# Mutations in a nanobody directed at antitoxin HicB

The target is antitoxin HicB: MNVRHHTYRIIWSREDGEYVGLCAEFPSLSWLHGNQAKALAGIVRVVGETVSDMEAHGEAPPEPMSAKSYSGKFQVRTPPERHKALAMQATEQGVSINRYVTDKLCA

The starting nanobody, numbered sequentially like the target, is: QWQLVESGGGLVQAGGSLRLSCTASGFTSPISQMGWYRQTAGNEREWVAFILESGLPFYADSVKGRFTISRDNAKNTVYLQMNSLKPEDTAVYYCAAREESRVSQSWGQGTPVTVSS

A model of the two together, with the target as the first chain:
């Protein structure tokens, strides 16, 4: 597994007074550093060691989201009244409920 | 209200040992990381060590082999065993804890450590 393919983010934290390195596939991991580049290098290292530890214990680490295939199909559960409202709005717009919902999610 | 309560700092001779502890309370979600940072006057805060809820520890290169971090998840307590102390280890040591999925950490008040030659 190549941990450089995981999804990293560097954010300035006013509260911490430092940059925070984060990884989407490992939401519980972070790394703080005053230098932005070192914050990135640090979180990549922490993810790498965590993956190695998981593999050594027979656990399957999250694969990089960039390496995954997405079908475009997923299920959403909503309250019945909201489902009805979406169906009516899609009909009023002259589009399928799938298209209507996708436009709302991606707007 | 969350709290981080630190103890164990003080004055020690070079080559000596100290054990810091820090107990977290008032957190409403799991604490994913607990650790220690240190700071000297006029310098940036330096990461020392942290430990994951799983028990996996991480160390700065400057302290590897001399410091050992551990945690007791039942007590929400993190420990830092500092051995073979050097004058360059002199600093205010801060406990830090991160709740799961938060960006920011919660910080203790700091405990001074002085290593004399």
């Amino acid at each position: 597994m190549n941990v450089r393919h995981h999804t990293y983010r560097i954010i300035w934290s006013r509260e911490d007074g430092e940059y925070v390195g984060l990884c989407a596939e490992f939401p519980s991991l972070s790394w703080l550093h005053g230098n932005q580049a070192k914050a990135l290098a640090g979180i990549v290292r922490v993810v790498g060691e965590t993956v190695s530890d998981m593999e050594a214990h027979g656990e399957a680490p999250p694969e990089p989201m960039s390496a995954k295939s997405y079908s475009g199909k997923f299920q959403v559960r909503t309250p019945p009244e909201r489902h009805k409202a979406l169906a009516m709005q899609a009909t009023e717009q002259g589009v399928s409920i799938n298209r209507y919902v996708t436009d709302k999610l991606c707007a | 209200q969350w709290q981080l309560v630190e103890s164990g700092g003080g004055l020690v001779q070079a080559g000596g040992s100290l054990r810091l502890s820090c107990t977290a309370s008032g957190f409403t979600s799991p604490i994913s990381q607990m650790g220690w940072y240190r700071q000297t006057a006029g310098n940036e805060r330096e990461w020392v060590a942290f430990i994951l809820e799983s028990g996996l520890p991480f160390y700065a290169d400057s302290v590897k082999g001399r410091f050992t971090i551990s945690r007791d998840n039942a007590k929400n307590t993190v420990y830092l065993q500092m051995n073979s102390l050097k004058p360059e280890d002199t600093a205010v040591y801060y406990c830090a804890a991160r709740e799961e999925s938060r960006v920011s950490q919660s910080w203790g008040q700091g405990t001074p450590v002085t290593v004399s030659s």

All structures and effects on binding are computed predictions, not measurements.

## Arg98→Thr and Val103→Leu

Versus the starting design, which is the initial reference, the variant carrying Arg98→Thr and Val103→Leu is predicted to bind worse. Both positions lie in the binder's CDR3 loop, where Arg98 hydrogen-bonds to and rests against target Ser30, and Val103 packs against target Ile11 and Val20. The variant has no reliably modelled binding mode. Threonine may be too short to replace arginine, or leucine may fit the hydrophobic patch poorly, but the two effects cannot be separated. Neither mutation is kept.

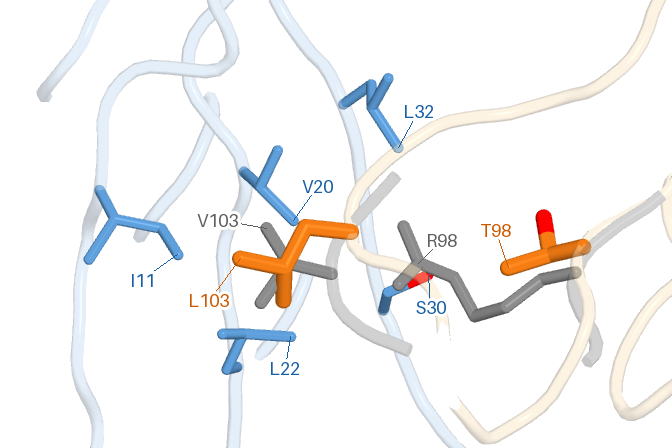
Arg98→Thr and Val103→Leu near target Ile11, Val20, Leu22, Ser30 and Leu32, with old side chains in gray, new ones in orange and target residues in blue. Each close-up shows one of several predicted models, with close polar atoms joined by dashes; the text counts only contacts that most of the models share.

## Phe50→Trp

Upon Phe50→Trp, the complex is predicted to form less readily. In the reference, this CDR2 phenylalanine lies against target Trp31 and Val46. Tryptophan keeps only the Trp31 contact, and binder Gln33 loses a hydrogen bond to target Ser30. The larger ring probably crowds this part of the interface, and the mutation is dropped.

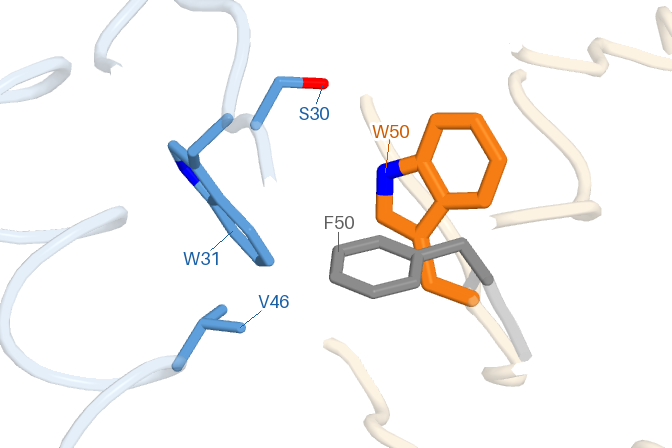
Phe50→Trp with target Ser30, Trp31 and Val46.

## Glu100→Arg

For the Glu100→Arg variant, the predicted affinity holds about steady. This CDR3 glutamate only grazes target Ser28, and arginine likewise brushes target Pro27 and Ser28. Binder Val103 gains a contact with target Leu22, without evident benefit. Tolerance of a charge reversal suggests that position 100 is peripheral. The reference is unchanged.

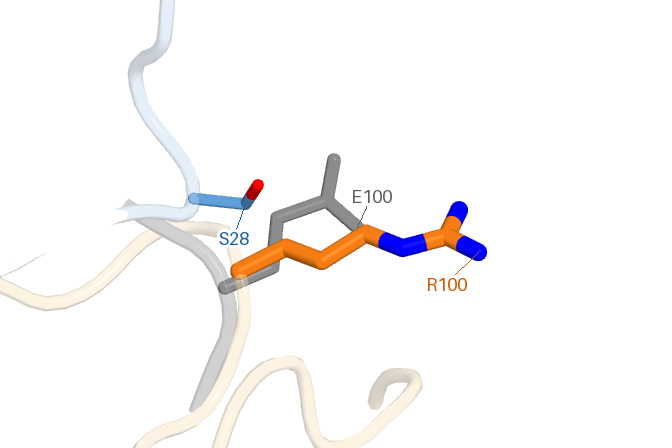
Glu100→Arg beside target Ser28.

## Phe58→Trp

The computed verdict on Phe58→Trp is greatly reduced binding. Binder Phe58, in CDR2, sits against Val46 and Glu49 on a target helix. The variant cannot be placed on the target with confidence, so its contacts are unknown. Since tryptophan is also aromatic, its size or shape is the likely difficulty. Phe58 stays.

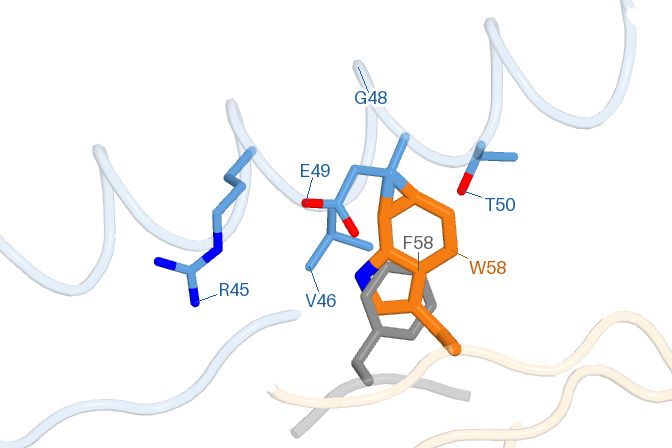
Phe58→Trp with target Arg45, Val46, Gly48, Glu49 and Thr50.

## Leu56→Ala

Against the reference, the Leu56→Ala variant loses heavily on predicted affinity. This CDR2 leucine covers Thr50 and Asp53, farther along the same target helix. No dependable complex emerges with alanine, whose methyl group presumably cannot reach the surface that leucine buries. The mutation is not kept.

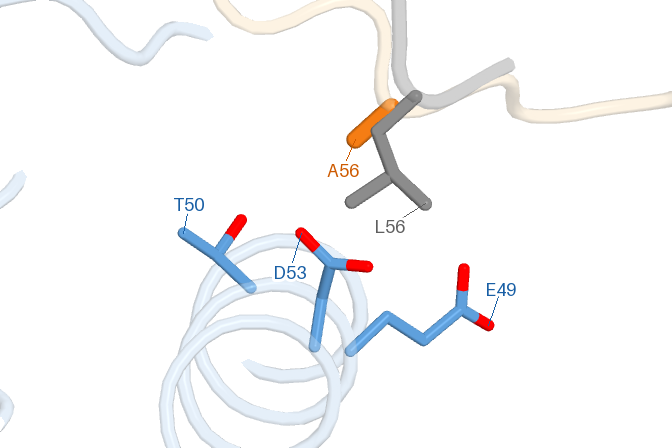
Leu56→Ala with target Glu49, Thr50 and Asp53.

## Leu56→Gly

Leu56→Gly is a large loss for predicted binding. Glycine removes the side chain that meets target Thr50 and Asp53, and the binding mode again becomes uncertain. Added backbone flexibility may contribute, but the simplest reading of both alanine and glycine is that binder position 56 needs nonpolar bulk. Leucine is retained.

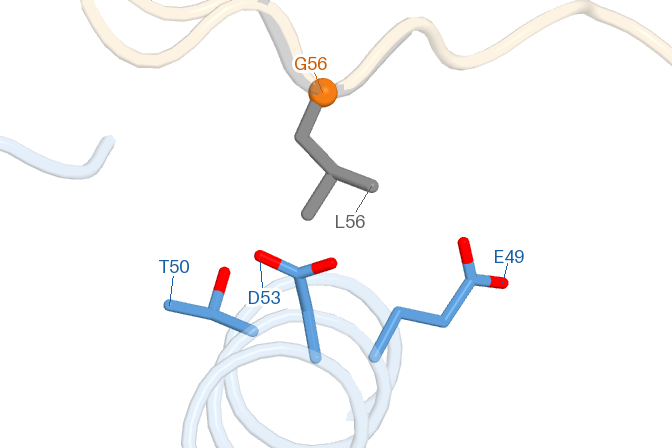
Leu56→Gly, superimposed on the reference pose, with target Glu49, Thr50 and Asp53.

## Phe50→Val

Versus the reference, Phe50→Val is predicted to bind better. Valine preserves this CDR2 position's contact with target Trp31 and gives up the one with target Val46. Meanwhile, binder Phe58 gains packing against target Trp31, and binder Val103 against target Leu22. Binder Lys64 also comes near target Arg45, a potentially unfavorable pairing of positive charges.

Tryptophan and valine both lose the Val46 contact, with opposite outcomes, so that loss alone explains neither. More plausibly, a smaller side chain lets its neighbors settle around target Trp31. This variant becomes the reference.

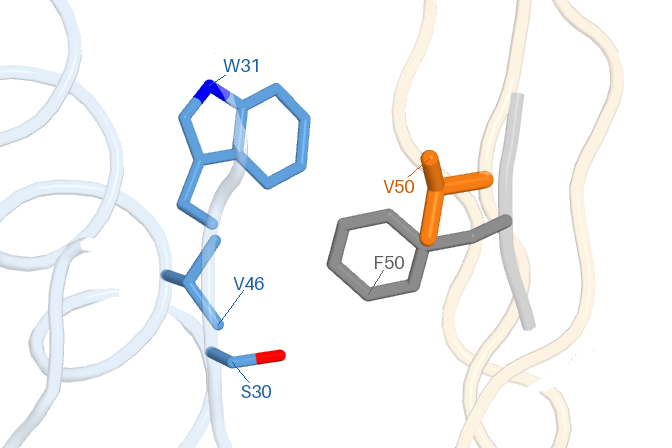
Phe50→Val with target Ser30, Trp31 and Val46.

## Arg98→Phe

Upon Arg98→Phe, the complex is expected to form less readily. In the current reference, this CDR3 arginine hydrogen-bonds to the backbone of target Pro27 and Ser28 and leans on target Ser30. Phenylalanine packs against target Ser30 and Leu32 but cannot donate those bonds.

Elsewhere, binder Glu100 gains contact with target Pro27, and binder Ser104 a hydrogen bond to target Asp16. However, binder Val103 leaves target Val20, and the framework residue Arg45 loses both its hydrogen bond to the target Asp16 backbone and its salt bridge to target Glu18. The new contacts apparently do not repay these losses, and Arg98 stays.

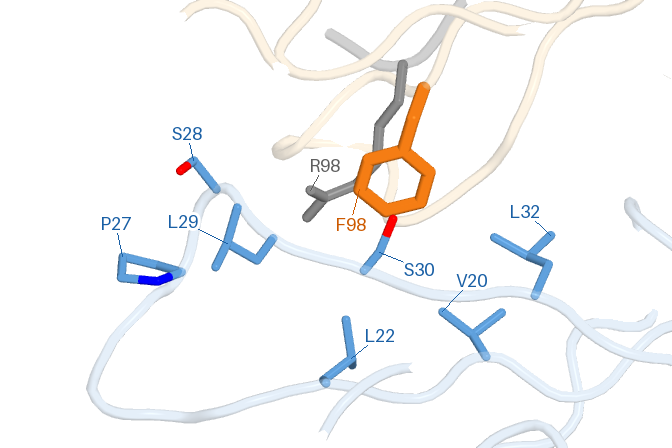
Arg98→Phe with target Val20, Leu22, Pro27 through Ser30, and Leu32.

## Gln33→Ile

For the Gln33→Ile variant, the predicted affinity improves. This CDR1 glutamine touches target Ser30 and hydrogen-bonds to its backbone. Isoleucine gives up that bond but packs against both Leu29 and Ser30 of the target, while binder Arg98 gains a hydrogen bond to the Leu29 backbone. A branched hydrocarbon likely suits the neighboring leucine, leaving arginine to satisfy the target loop's polar groups. The mutation joins Phe50→Val in the reference.

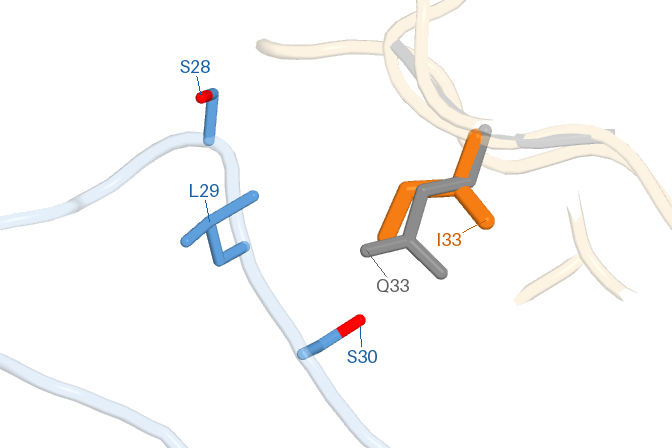
Gln33→Ile with target Ser28, Leu29 and Ser30.

## Ser104→Gly

The modelled verdict on Ser104→Gly is reduced binding. This CDR3 serine rests on target Glu15 and hydrogen-bonds to it, whereas glycine only skims target Ser13 and Asp16. Binder Arg45 loses its links to target Asp16 and Glu18. Binder Arg98 trades a backbone hydrogen bond at target Pro27 for one at Ser30 and gains contact with target Leu32. The serine hydroxyl may therefore help hold the binder against the target's acidic loop, and Ser104 is retained.

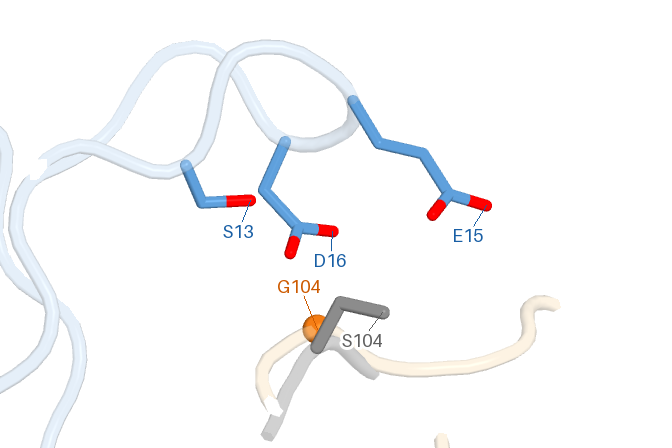
Ser104→Gly with target Ser13, Glu15 and Asp16.

## Leu52→Ile

Against the reference, the Leu52→Ile variant loses by a wide margin on predicted affinity. Both residues pack against target Leu29 from CDR2, so the contacts do not explain the result. Branching closer to the backbone may alter the local fit, but this is conjecture. The mutation is dropped.

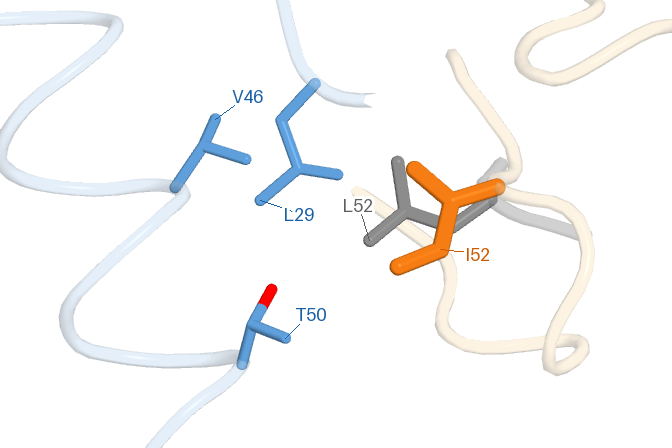
Leu52→Ile with target Leu29, Val46 and Thr50.

## Ser32→Phe

Ser32→Phe is a major loss for computed binding. Binder Ser32, in CDR1, nestles against target Ser28 and hydrogen-bonds to its backbone. The variant yields no trustworthy arrangement of the two chains. Phenylalanine lacks the hydroxyl and is probably too large for such a close approach. Serine stays.

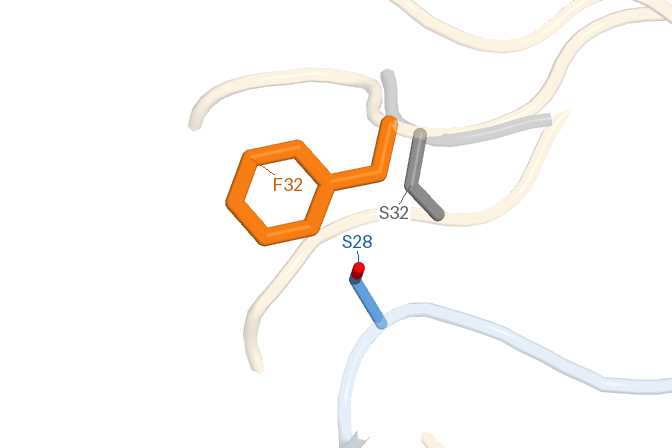
Ser32→Phe beside target Ser28.

## Arg98→Tyr

Versus the reference, Arg98→Tyr is predicted to bind far worse. The CDR3 arginine now hydrogen-bonds to the backbone of target Pro27, Ser28 and Leu29 and to target Ser30, and it packs against both serines. With tyrosine, the binder's placement is uncertain. A hydroxyl on a rigid ring seems a poor substitute for a flexible side chain with several hydrogen-bond donors, consistent with the phenylalanine result. Arg98 is retained.

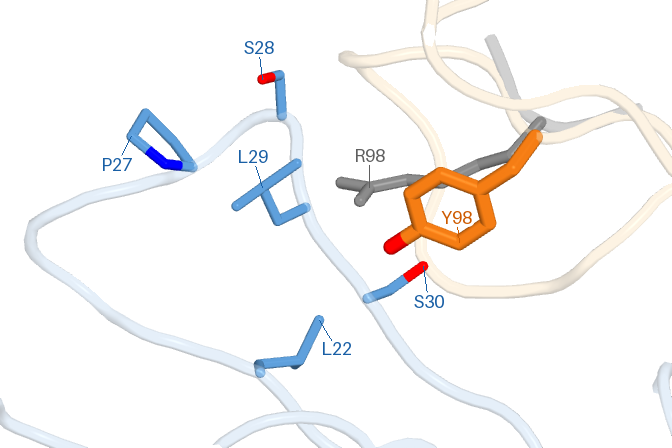
Arg98→Tyr, superimposed on the reference pose, with target Leu22 and Pro27 through Ser30.

## Pro57→Thr and Val103→Ile

Upon Pro57→Thr and Val103→Ile together, the complex is predicted to form more readily. Position 57, in CDR2, makes no persistent target contact as either residue. In CDR3, Val103 touches Ile11, Val20 and Leu22 on the target's strands, and isoleucine keeps Ile11 and Leu22. Binder Leu56 also regains packing against target Thr50.

Isoleucine may fill the hydrophobic patch more snugly, or replacing proline may let the adjacent Leu56 adjust. Neither mutation is tested alone, so neither can take the credit. Both enter the reference.

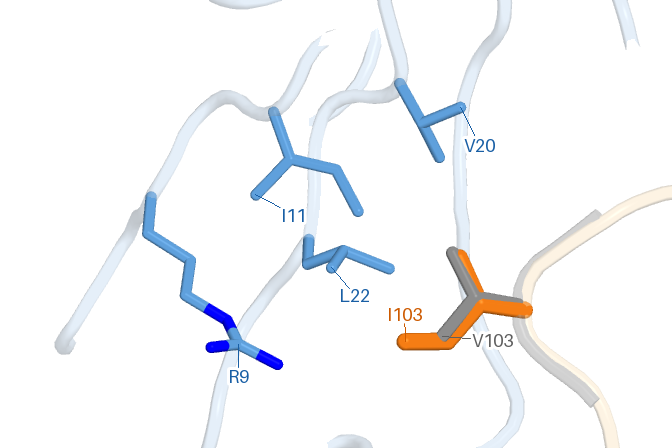
Val103→Ile with target Arg9, Ile11, Val20 and Leu22.

## Leu52→Asn

For the Leu52→Asn variant, the predicted affinity declines sharply. The reference pairs this CDR2 leucine with target Leu29, while the variant has no well-defined binding mode. Asparagine is close to leucine in size but would present an amide to a hydrocarbon. Together with the isoleucine result, this suggests that both shape and nonpolar character matter here. Leu52 stays.

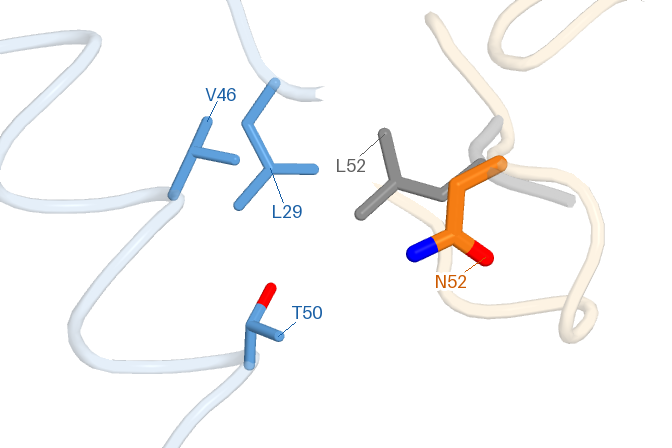
Leu52→Asn, superimposed on the reference pose, with target Leu29, Val46 and Thr50.

## Phe58→Asn

The computed verdict on Phe58→Asn is severely reduced binding. In the reference, this CDR2 ring spans target Trp31, on a strand, and target Val46 and Glu49, on the helix. The variant's contacts cannot be assigned reliably, but a small polar side chain is unlikely to cover that surface. With tryptophan also disfavored, the site appears to suit a ring of phenylalanine's size. The mutation is not kept.

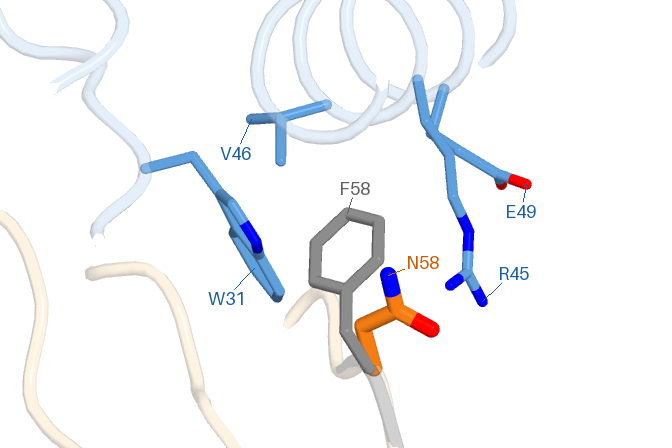
Phe58→Asn, superimposed on the reference pose, with target Trp31, Arg45, Val46 and Glu49.

## Pro30→Ser

Against the reference, the Pro30→Ser variant roughly ties on predicted affinity. Neither residue at this CDR1 position stays in contact with the target, which probably explains the tolerance. The reference is unchanged.

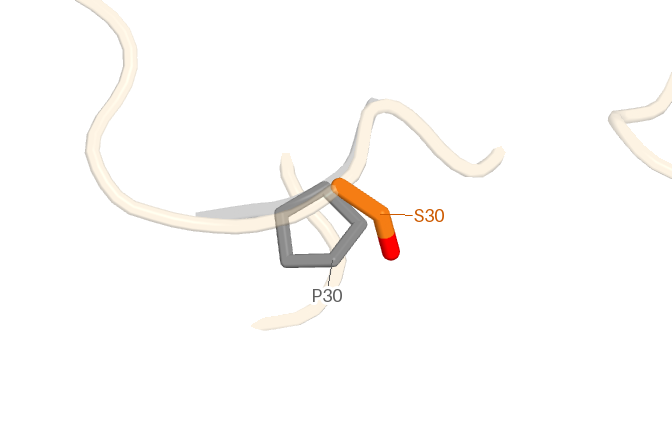
Pro30→Ser, with no target residue close enough to be drawn.

## The final design

The best design carries Gln33→Ile, Phe50→Val, Pro57→Thr and Val103→Ile. It is predicted to bind far better than the starting nanobody, and its interface is modelled with confidence.

Its sequence is: QWQLVESGGGLVQAGGSLRLSCTASGFTSPISIMGWYRQTAGNEREWVAVILESGLTFYADSVKGRFTISRDNAKNTVYLQMNSLKPEDTAVYYCAAREESRISQSWGQGTPVTVSS

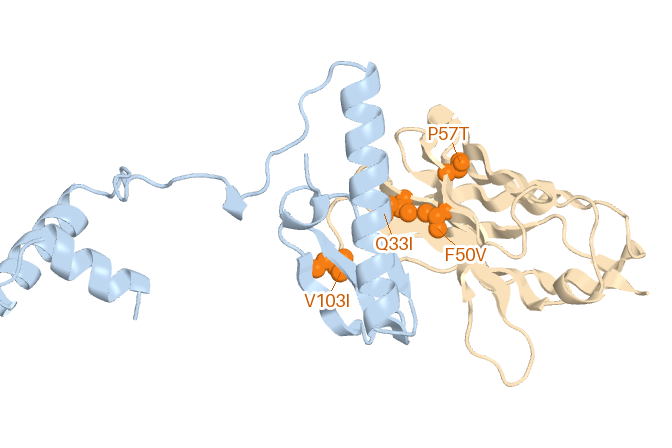
The whole final complex, with the target in pale blue, the binder in pale orange and side chains that differ from the start as orange spheres.

## What HicB favors in a binder

The predictions favor closely fitted nonpolar side chains around target Leu29, Trp31 and the nearby helix. Binder Ile33 and Leu52 meet Leu29, binder Trp47, Val50 and Phe58 surround Trp31, and binder Leu56 and Phe58 cover the helix. At binder position 103, a branched aliphatic residue suits target Ile11 and Leu22.

At the target's loops, the predictions also favor polar partners: a small hydroxyl side chain at binder position 32 and arginine at 98 for target Pro27 through Ser30, and serine at 104 for target Glu15. In the final model, binder Arg102 and Arg45 form salt bridges with target Glu15 and Glu18, respectively, and the binder's Gln105 backbone and Trp107 hydrogen-bond to target Asp16, although no variant tests these four binder positions.

The predictions disfavor added bulk at binder positions 32, 50 and 58, truncation at 56 or 104, aromatic rings at 98, and asparagine at 52 or 58. At position 52, even the exchange of leucine for its isomer isoleucine is predicted to be costly.